# Designing a nanobody against a glutaredoxin domain

How does a binder grip a surface where carboxylates lie among aliphatic side chains, a tryptophan and stretches of loop backbone? Covering the nonpolar groups is favorable, but each polar group stripped of water needs a new partner. This is the problem posed by the target, a glutaredoxin domain-containing protein from Bacillota.

Target sequence: MQTRIADRKKFFKRKELHMKVVMYGTKACPDCVEAEEILKEKGIQYLYMEFSDNIGYLKRFLTLRDTNPIFDEVKENHWVGVPCFQFQDGSLSLDIDEVVKRAEEEA

Starting nanobody: QLQLVESGGGLVQAGGSLRLSCTASGSYKKMGWFRQGPGKEREFVAVIRSTTGNKYYVDSVKGRFTISRDNAKNTLYLQMNSLKSEDTAVYYCAARLSAVSQEDYWGKGTRVTVSS

A model of the two together, with the target as the first chain:
Amino acid sequence: MQTRIADRKKFFKRKELHMKVVMYGTKACPDCVEAEEILKEKGIQYLYMEFSDNIGYLKRFLTLRDTNPIFDEVKENHWVGVPCFQFQDGSLSLDIDEVVKRAEEEA
Amino acid sequence: QLQLVESGGGLVQAGGSLRLSCTASGSYKKMGWFRQGPGKEREFVAVIRSTTGNKYYVDSVKGRFTISRDNAKNTLYLQMNSLKSEDTAVYYCAARLSAVSQEDYWGKGTRVTVSS
């Protein structure tokens, strides 16, 4: 009973820990396509939680959206709030320029 | 109200070049070009971001397309070189006022047709 399930959970946790920023979004959103190109061009390491790949990524995003006040204006205007970026310290941004600035300051 | 007016579209042979223009005044978080090919969703092509001045392109146009802005003329440009049939689309100029907003100002588009 040593455990392929435990090994799989450990593997996924290690993979997430190697990412500099987590991006929530979808390829159907042009802003998300643009943001991914910017991350690639700047060489910023990221994990893309693309909603069409796994409904669990959308569920994770909705938890963030429902519990963080940076989405207040988003909700008032009936916008989705993507792309959304989560840094390693857990803080959020909706602005790819802030992601780039922060990455350049850490370099 | 913000008005975005594109021009420069047309029919061109594969391998050829076109330069698109978009007249827009004011200050924006970003300005860019999008395109919509036959039966496809509108897609990102290129953007200039006002905060950094940096330019970004979708991979399929890198090295072939160049975005630029002439602030004195309030004009955004897209230079398209080495055109391919897959570049056939209606091209739209777009402007975004803020990072949080998901509301863009859009031009009416200019058609580019690349024939082989």

All structures and outcomes here are computed predictions, not measurements. Each mutant is made from, and compared with, the best design so far, called the reference. Changes are always in the binder, and numbering is sequential along each chain, following no antibody scheme.

## 1. N54T

Problem: Binder N54 grazes target K42. What does threonine do here?

Solution: The change is predicted to be tolerated, and the reference stands. T54 makes the same marginal contact.

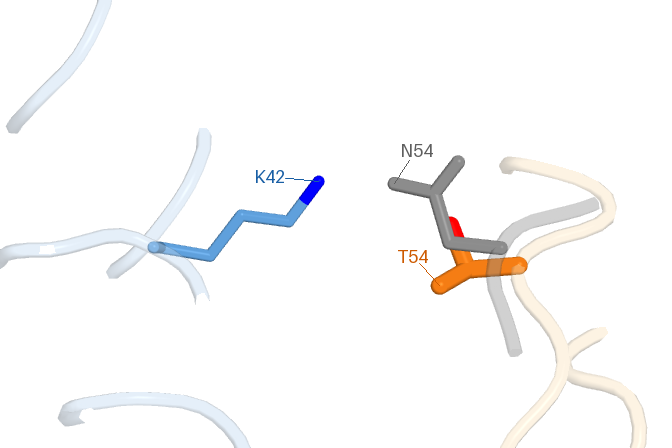
N54T beside target K42, with the old side chain gray, the new one orange and the target blue. Dashes in these pictures mark polar contacts in a single prediction; the text follows the consensus of the predictions, so the two can differ.

## 2. Q102L

Problem: Binder Q102 rests against target W79 and hydrogen-bonds to the backbone of target V80 and V82. How does leucine compare?

Solution: It underperforms badly in silico. No reliable pose emerges, plausibly because leucine's side chain cannot form those hydrogen bonds.

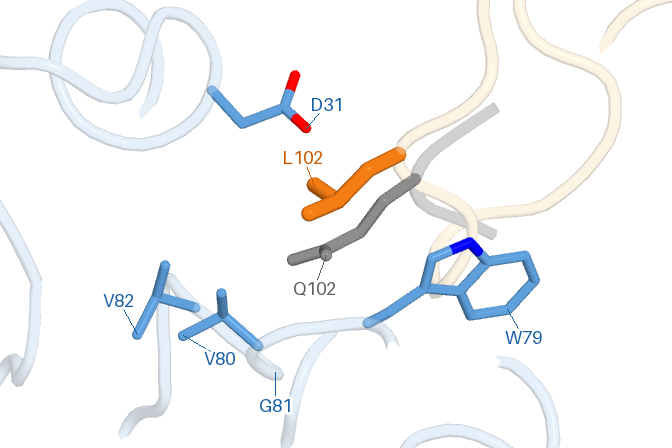
Q102L with target D31, W79, V80, G81 and V82.

## 3. T51S

Problem: Binder T51 only brushes target D97. What follows from a change to serine?

Solution: The predicted effect is neutral, so T51 stays. Serine brushes D97 too, suggesting that the methyl group contributes little.

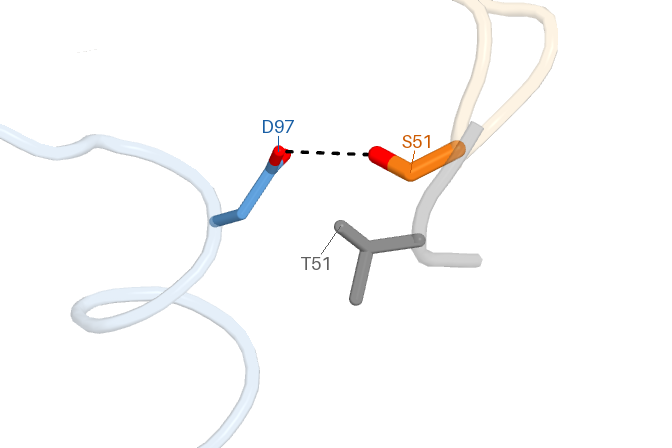
T51S beside target D97.

## 4. S101M

Problem: Binder S101 lies against target W79. How does the longer methionine fare?

Solution: It ties with the reference in silico and is not kept. M101 still meets W79, with no apparent gain from its extra nonpolar surface.

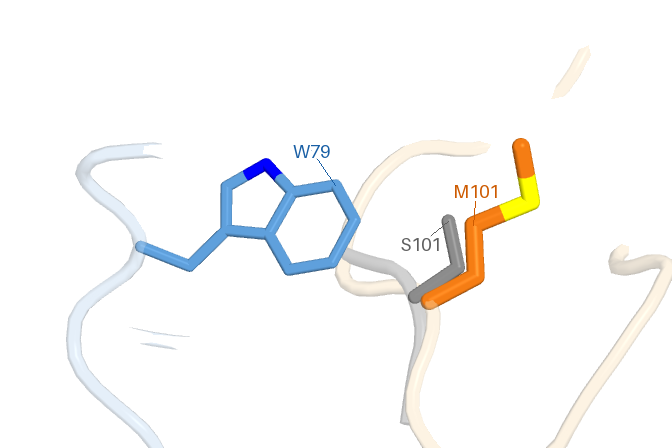
S101M beside target W79.

## 5. K29Y and T51L

Problem: Binder K29 forms salt bridges with target D95 and D97, while binder T51 grazes D97. What happens with tyrosine at 29 and leucine at 51?

Solution: The mutant outperforms in silico, and both changes enter the reference. Y29 lies against D95 and hydrogen-bonds to it, while L51 scarcely reaches D97. Tyrosine may offer a polar partner at a lower desolvation cost than lysine, but neither change can be credited alone.

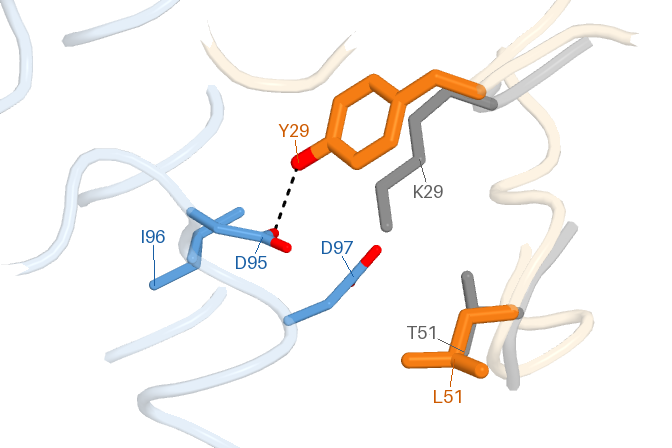
K29Y and T51L with target D95, I96 and D97.

## 6. Q102E

Problem: Binder Q102 now contacts target W79 and hydrogen-bonds to the backbone of target V80, G81 and V82. What if its amide becomes a carboxylate?

Solution: The predicted effect is positive, and E102 is carried forward. It keeps W79 and the bonds to V80 and G81, while binder T52 gains contact with target D97. A carboxylate may accept hydrogen bonds from backbone NH groups more strongly than an amide does.

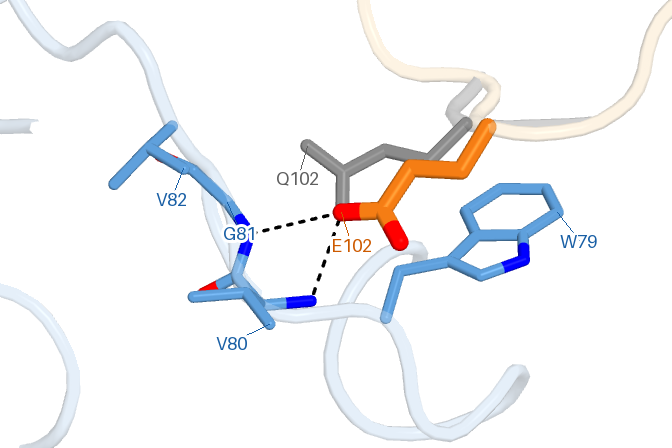
Q102E with target W79, V80, G81 and V82.

## 7. S50A

Problem: Binder S50 has no consistent contact with the target. What does removing its hydroxyl do?

Solution: The change is predicted to be severely damaging, leaving no dependable pose. Target contacts do not explain this; the hydroxyl may support the binder's own loop.

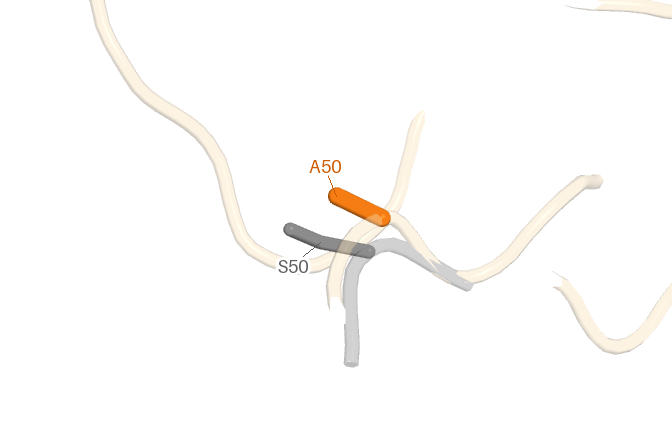
S50A laid onto the earlier design's pose, with no target residue near enough to draw.

## 8. Y29L and A99K

Problem: Binder Y29 and A99 both touch target D95, and Y29 also hydrogen-bonds to it. How do leucine at 29 and lysine at 99 perform?

Solution: The predicted effect is strongly negative, and the binder cannot be placed with confidence. A lost hydrogen bond, crowding by lysine or both could be responsible.

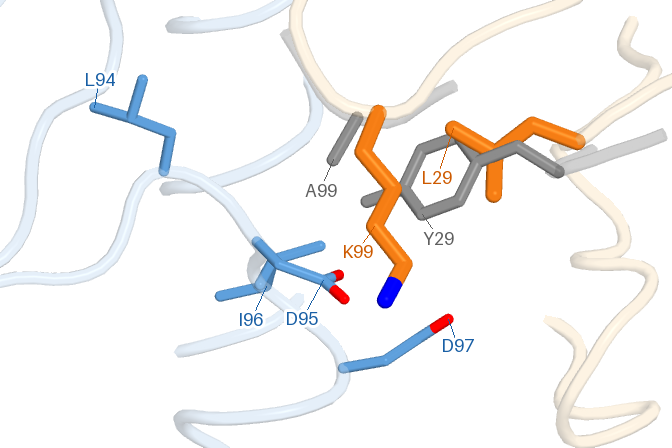
Y29L and A99K with target L94, D95, I96 and D97.

## 9. S101F

Problem: Binder S101 sits against target W79. What does an aromatic ring do there?

Solution: This mutant underperforms by a wide margin in silico. F101 still touches W79, so the contacts give no clear cause. Since methionine is tolerated in an earlier reference, rigid bulk may be the difficulty.

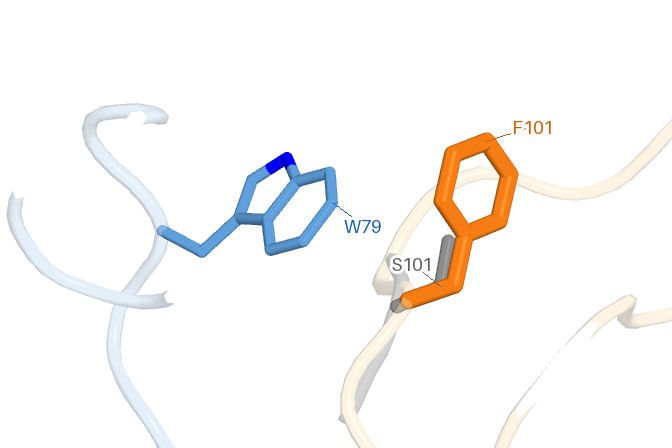
S101F beside target W79.

## 10. N54T

Problem: Binder N54 still grazes target K42. How does threonine fare in a reference carrying Y29, L51 and E102?

Solution: It is predicted to be highly advantageous and joins the reference. T54 only grazes K42, and binder T52 loses its contact with target D97, which leaves the gain unexplained. The same change is neutral in mutant 1, so its effect appears to depend on the surrounding sequence.

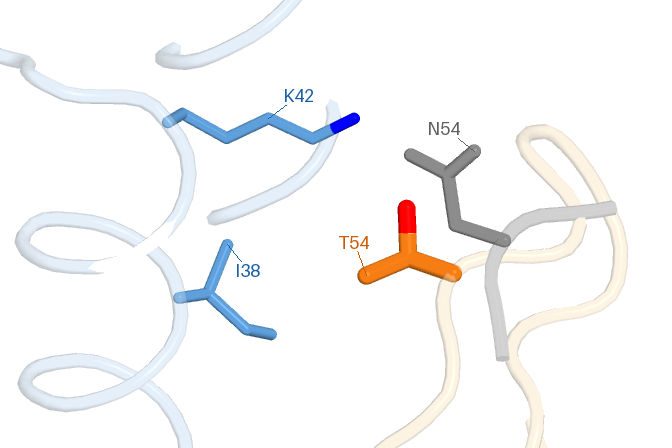
N54T with target I38 and K42.

## 11. E102M

Problem: Binder E102 touches target W79 and hydrogen-bonds to the backbone of target V80 and G81. What is the effect of methionine?

Solution: The predicted effect is negative. M102 retains W79 but loses the hydrogen bonds, which suggests that packing alone is not enough.

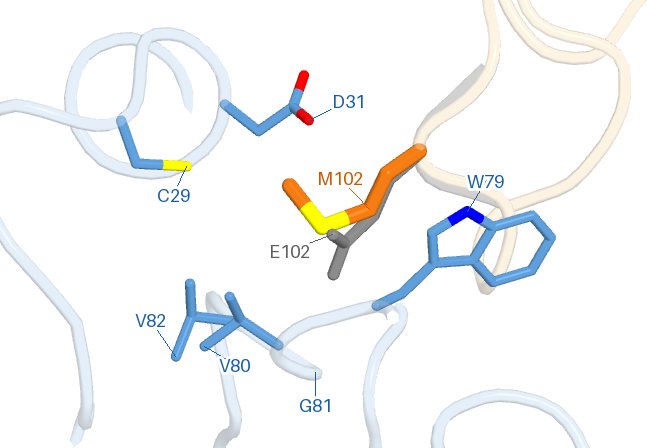
E102M with target C29, D31 and W79 through V82.

## 12. E103F

Problem: Binder E103 also leans on target W79. How does phenylalanine compare?

Solution: It is predicted to be very damaging. F103 has no stable target contact, and binder E102 loses its bonds to target V80 and G81. Binder V100 shifts from target E73 to V74, while binder R49 and T54 gain target D95 and I38, respectively. The loop around 103 probably rearranges, at a cost these new contacts do not repay.

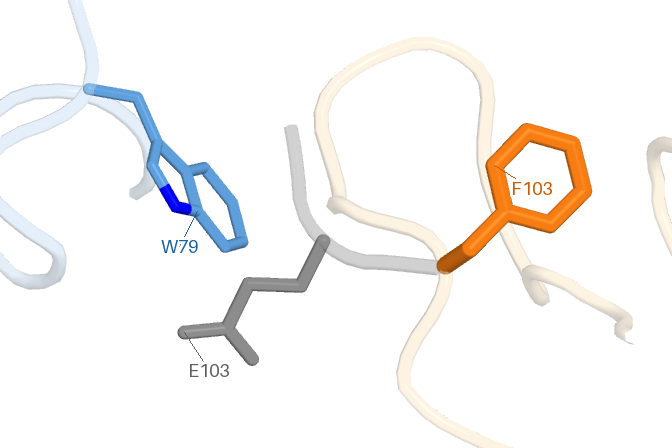
E103F beside target W79.

## 13. E102V

Problem: Binder E102 engages target W79 and the backbone of V80 and G81. What happens with the short, branched valine?

Solution: The mutant underperforms sharply in silico. V102 keeps only W79, although binder T52 regains target D97. Like leucine and methionine, valine lacks the polar tip this position seems to need.

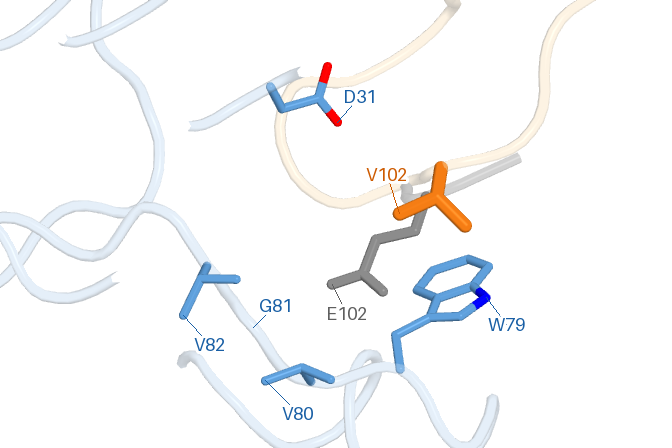
E102V with target D31 and W79 through V82.

## 14. A99K

Problem: Binder A99 rests on target D95. What does lysine do as a single change?

Solution: Its predicted effect is strongly negative. K99 forms a salt bridge with D95, but binder V100 loses target E73. The long side chain may displace the loop, or cost more to desolvate than the ion pair returns.

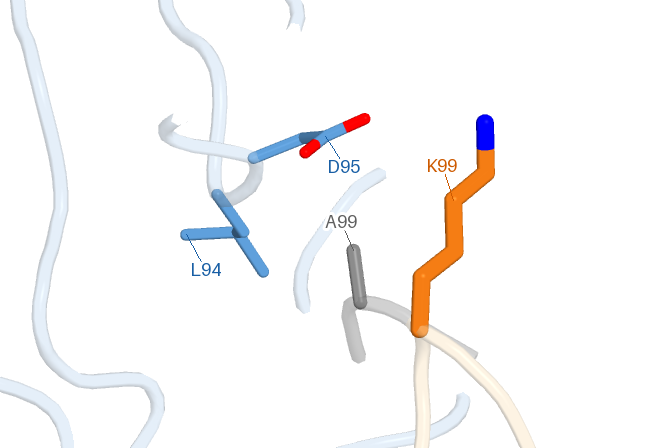
A99K with target L94 and D95.

## 15. Y29E

Problem: Binder Y29 lies against target D95 and hydrogen-bonds to it. How does glutamate perform?

Solution: The change is predicted to be severely damaging. E29 sits close to target D95 and D97, and repulsion probably outweighs a new contact between binder R49 and target I96.

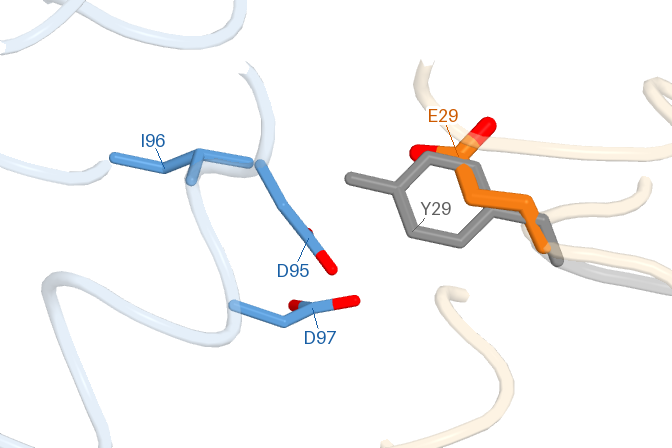
Y29E with target D95, I96 and D97.

## 16. R49Y

Problem: Binder R49 forms salt bridges with target E34 and D97 and lies against I38 and D97. What does tyrosine do in its place?

Solution: It outperforms in silico and enters the reference. Y49 hydrogen-bonds to target E34 and fits against E34, I38, I96 and D97. Binder L51 gains contact with target D97 and K101, and its backbone hydrogen-bonds to D97, while binder V100 loses target E73. The ring likely suits the two isoleucines while the hydroxyl still serves a carboxylate.

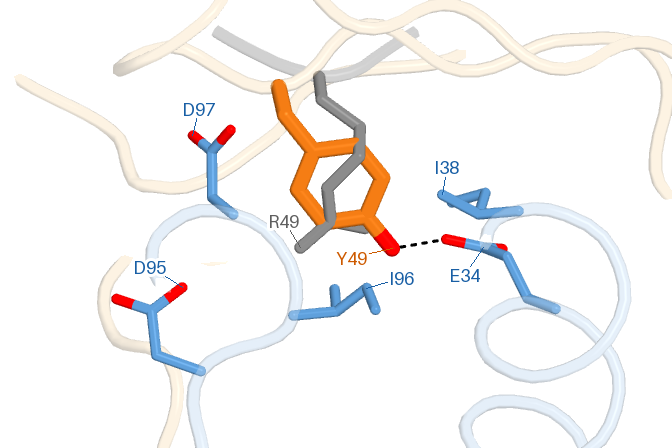
R49Y with target E34, I38, D95, I96 and D97.

## The resulting design

Mutant 16 is the best overall. It carries K29Y, R49Y, T51L, N54T and Q102E, far outperforms the start in silico and has a confidently predicted interface.

Final sequence: QLQLVESGGGLVQAGGSLRLSCTASGSYYKMGWFRQGPGKEREFVAVIYSLTGTKYYVDSVKGRFTISRDNAKNTLYLQMNSLKSEDTAVYYCAARLSAVSEEDYWGKGTRVTVSS

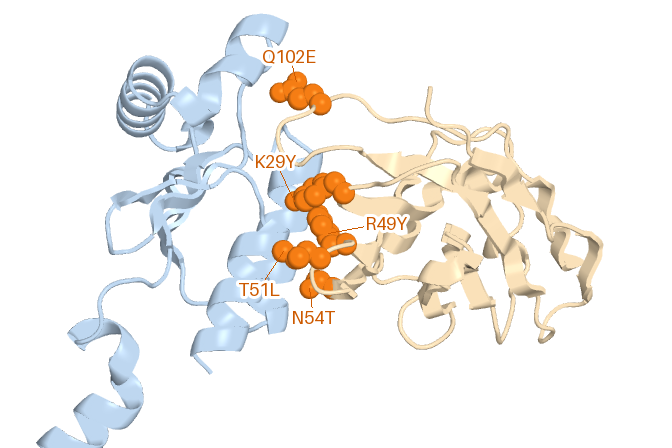
The final complex, with the target pale blue, the binder pale orange and side chains that differ from the start as orange spheres.

## What this target wants

At the target's W79 loop, the predictions favor a hydrogen-bond acceptor at binder position 102, with glutamate ahead of glutamine and leucine, methionine and valine all disfavored. Binder S101 and E103 also rest on W79, and phenylalanine is best avoided at both.

Around target E34, I38 and D95 through D97, they favor side chains that combine packing with hydrogen bonding: tyrosine at binder 49 and probably at 29, where its gain is seen only alongside L51. Threonine is preferred at binder 54 in the later sequence. In the final model, the backbone of binder 50 through 52 bonds to target D97. Salt bridges join binder K30 to target D31 and E34, binder R96 to D31, and binder K62 to target E41, though no mutant tests them.

The predictions also favor keeping binder A99 over lysine, keeping acid away from 29, and retaining S50. On this acidic surface, neither an added salt bridge nor an added aromatic ring guarantees stronger predicted binding.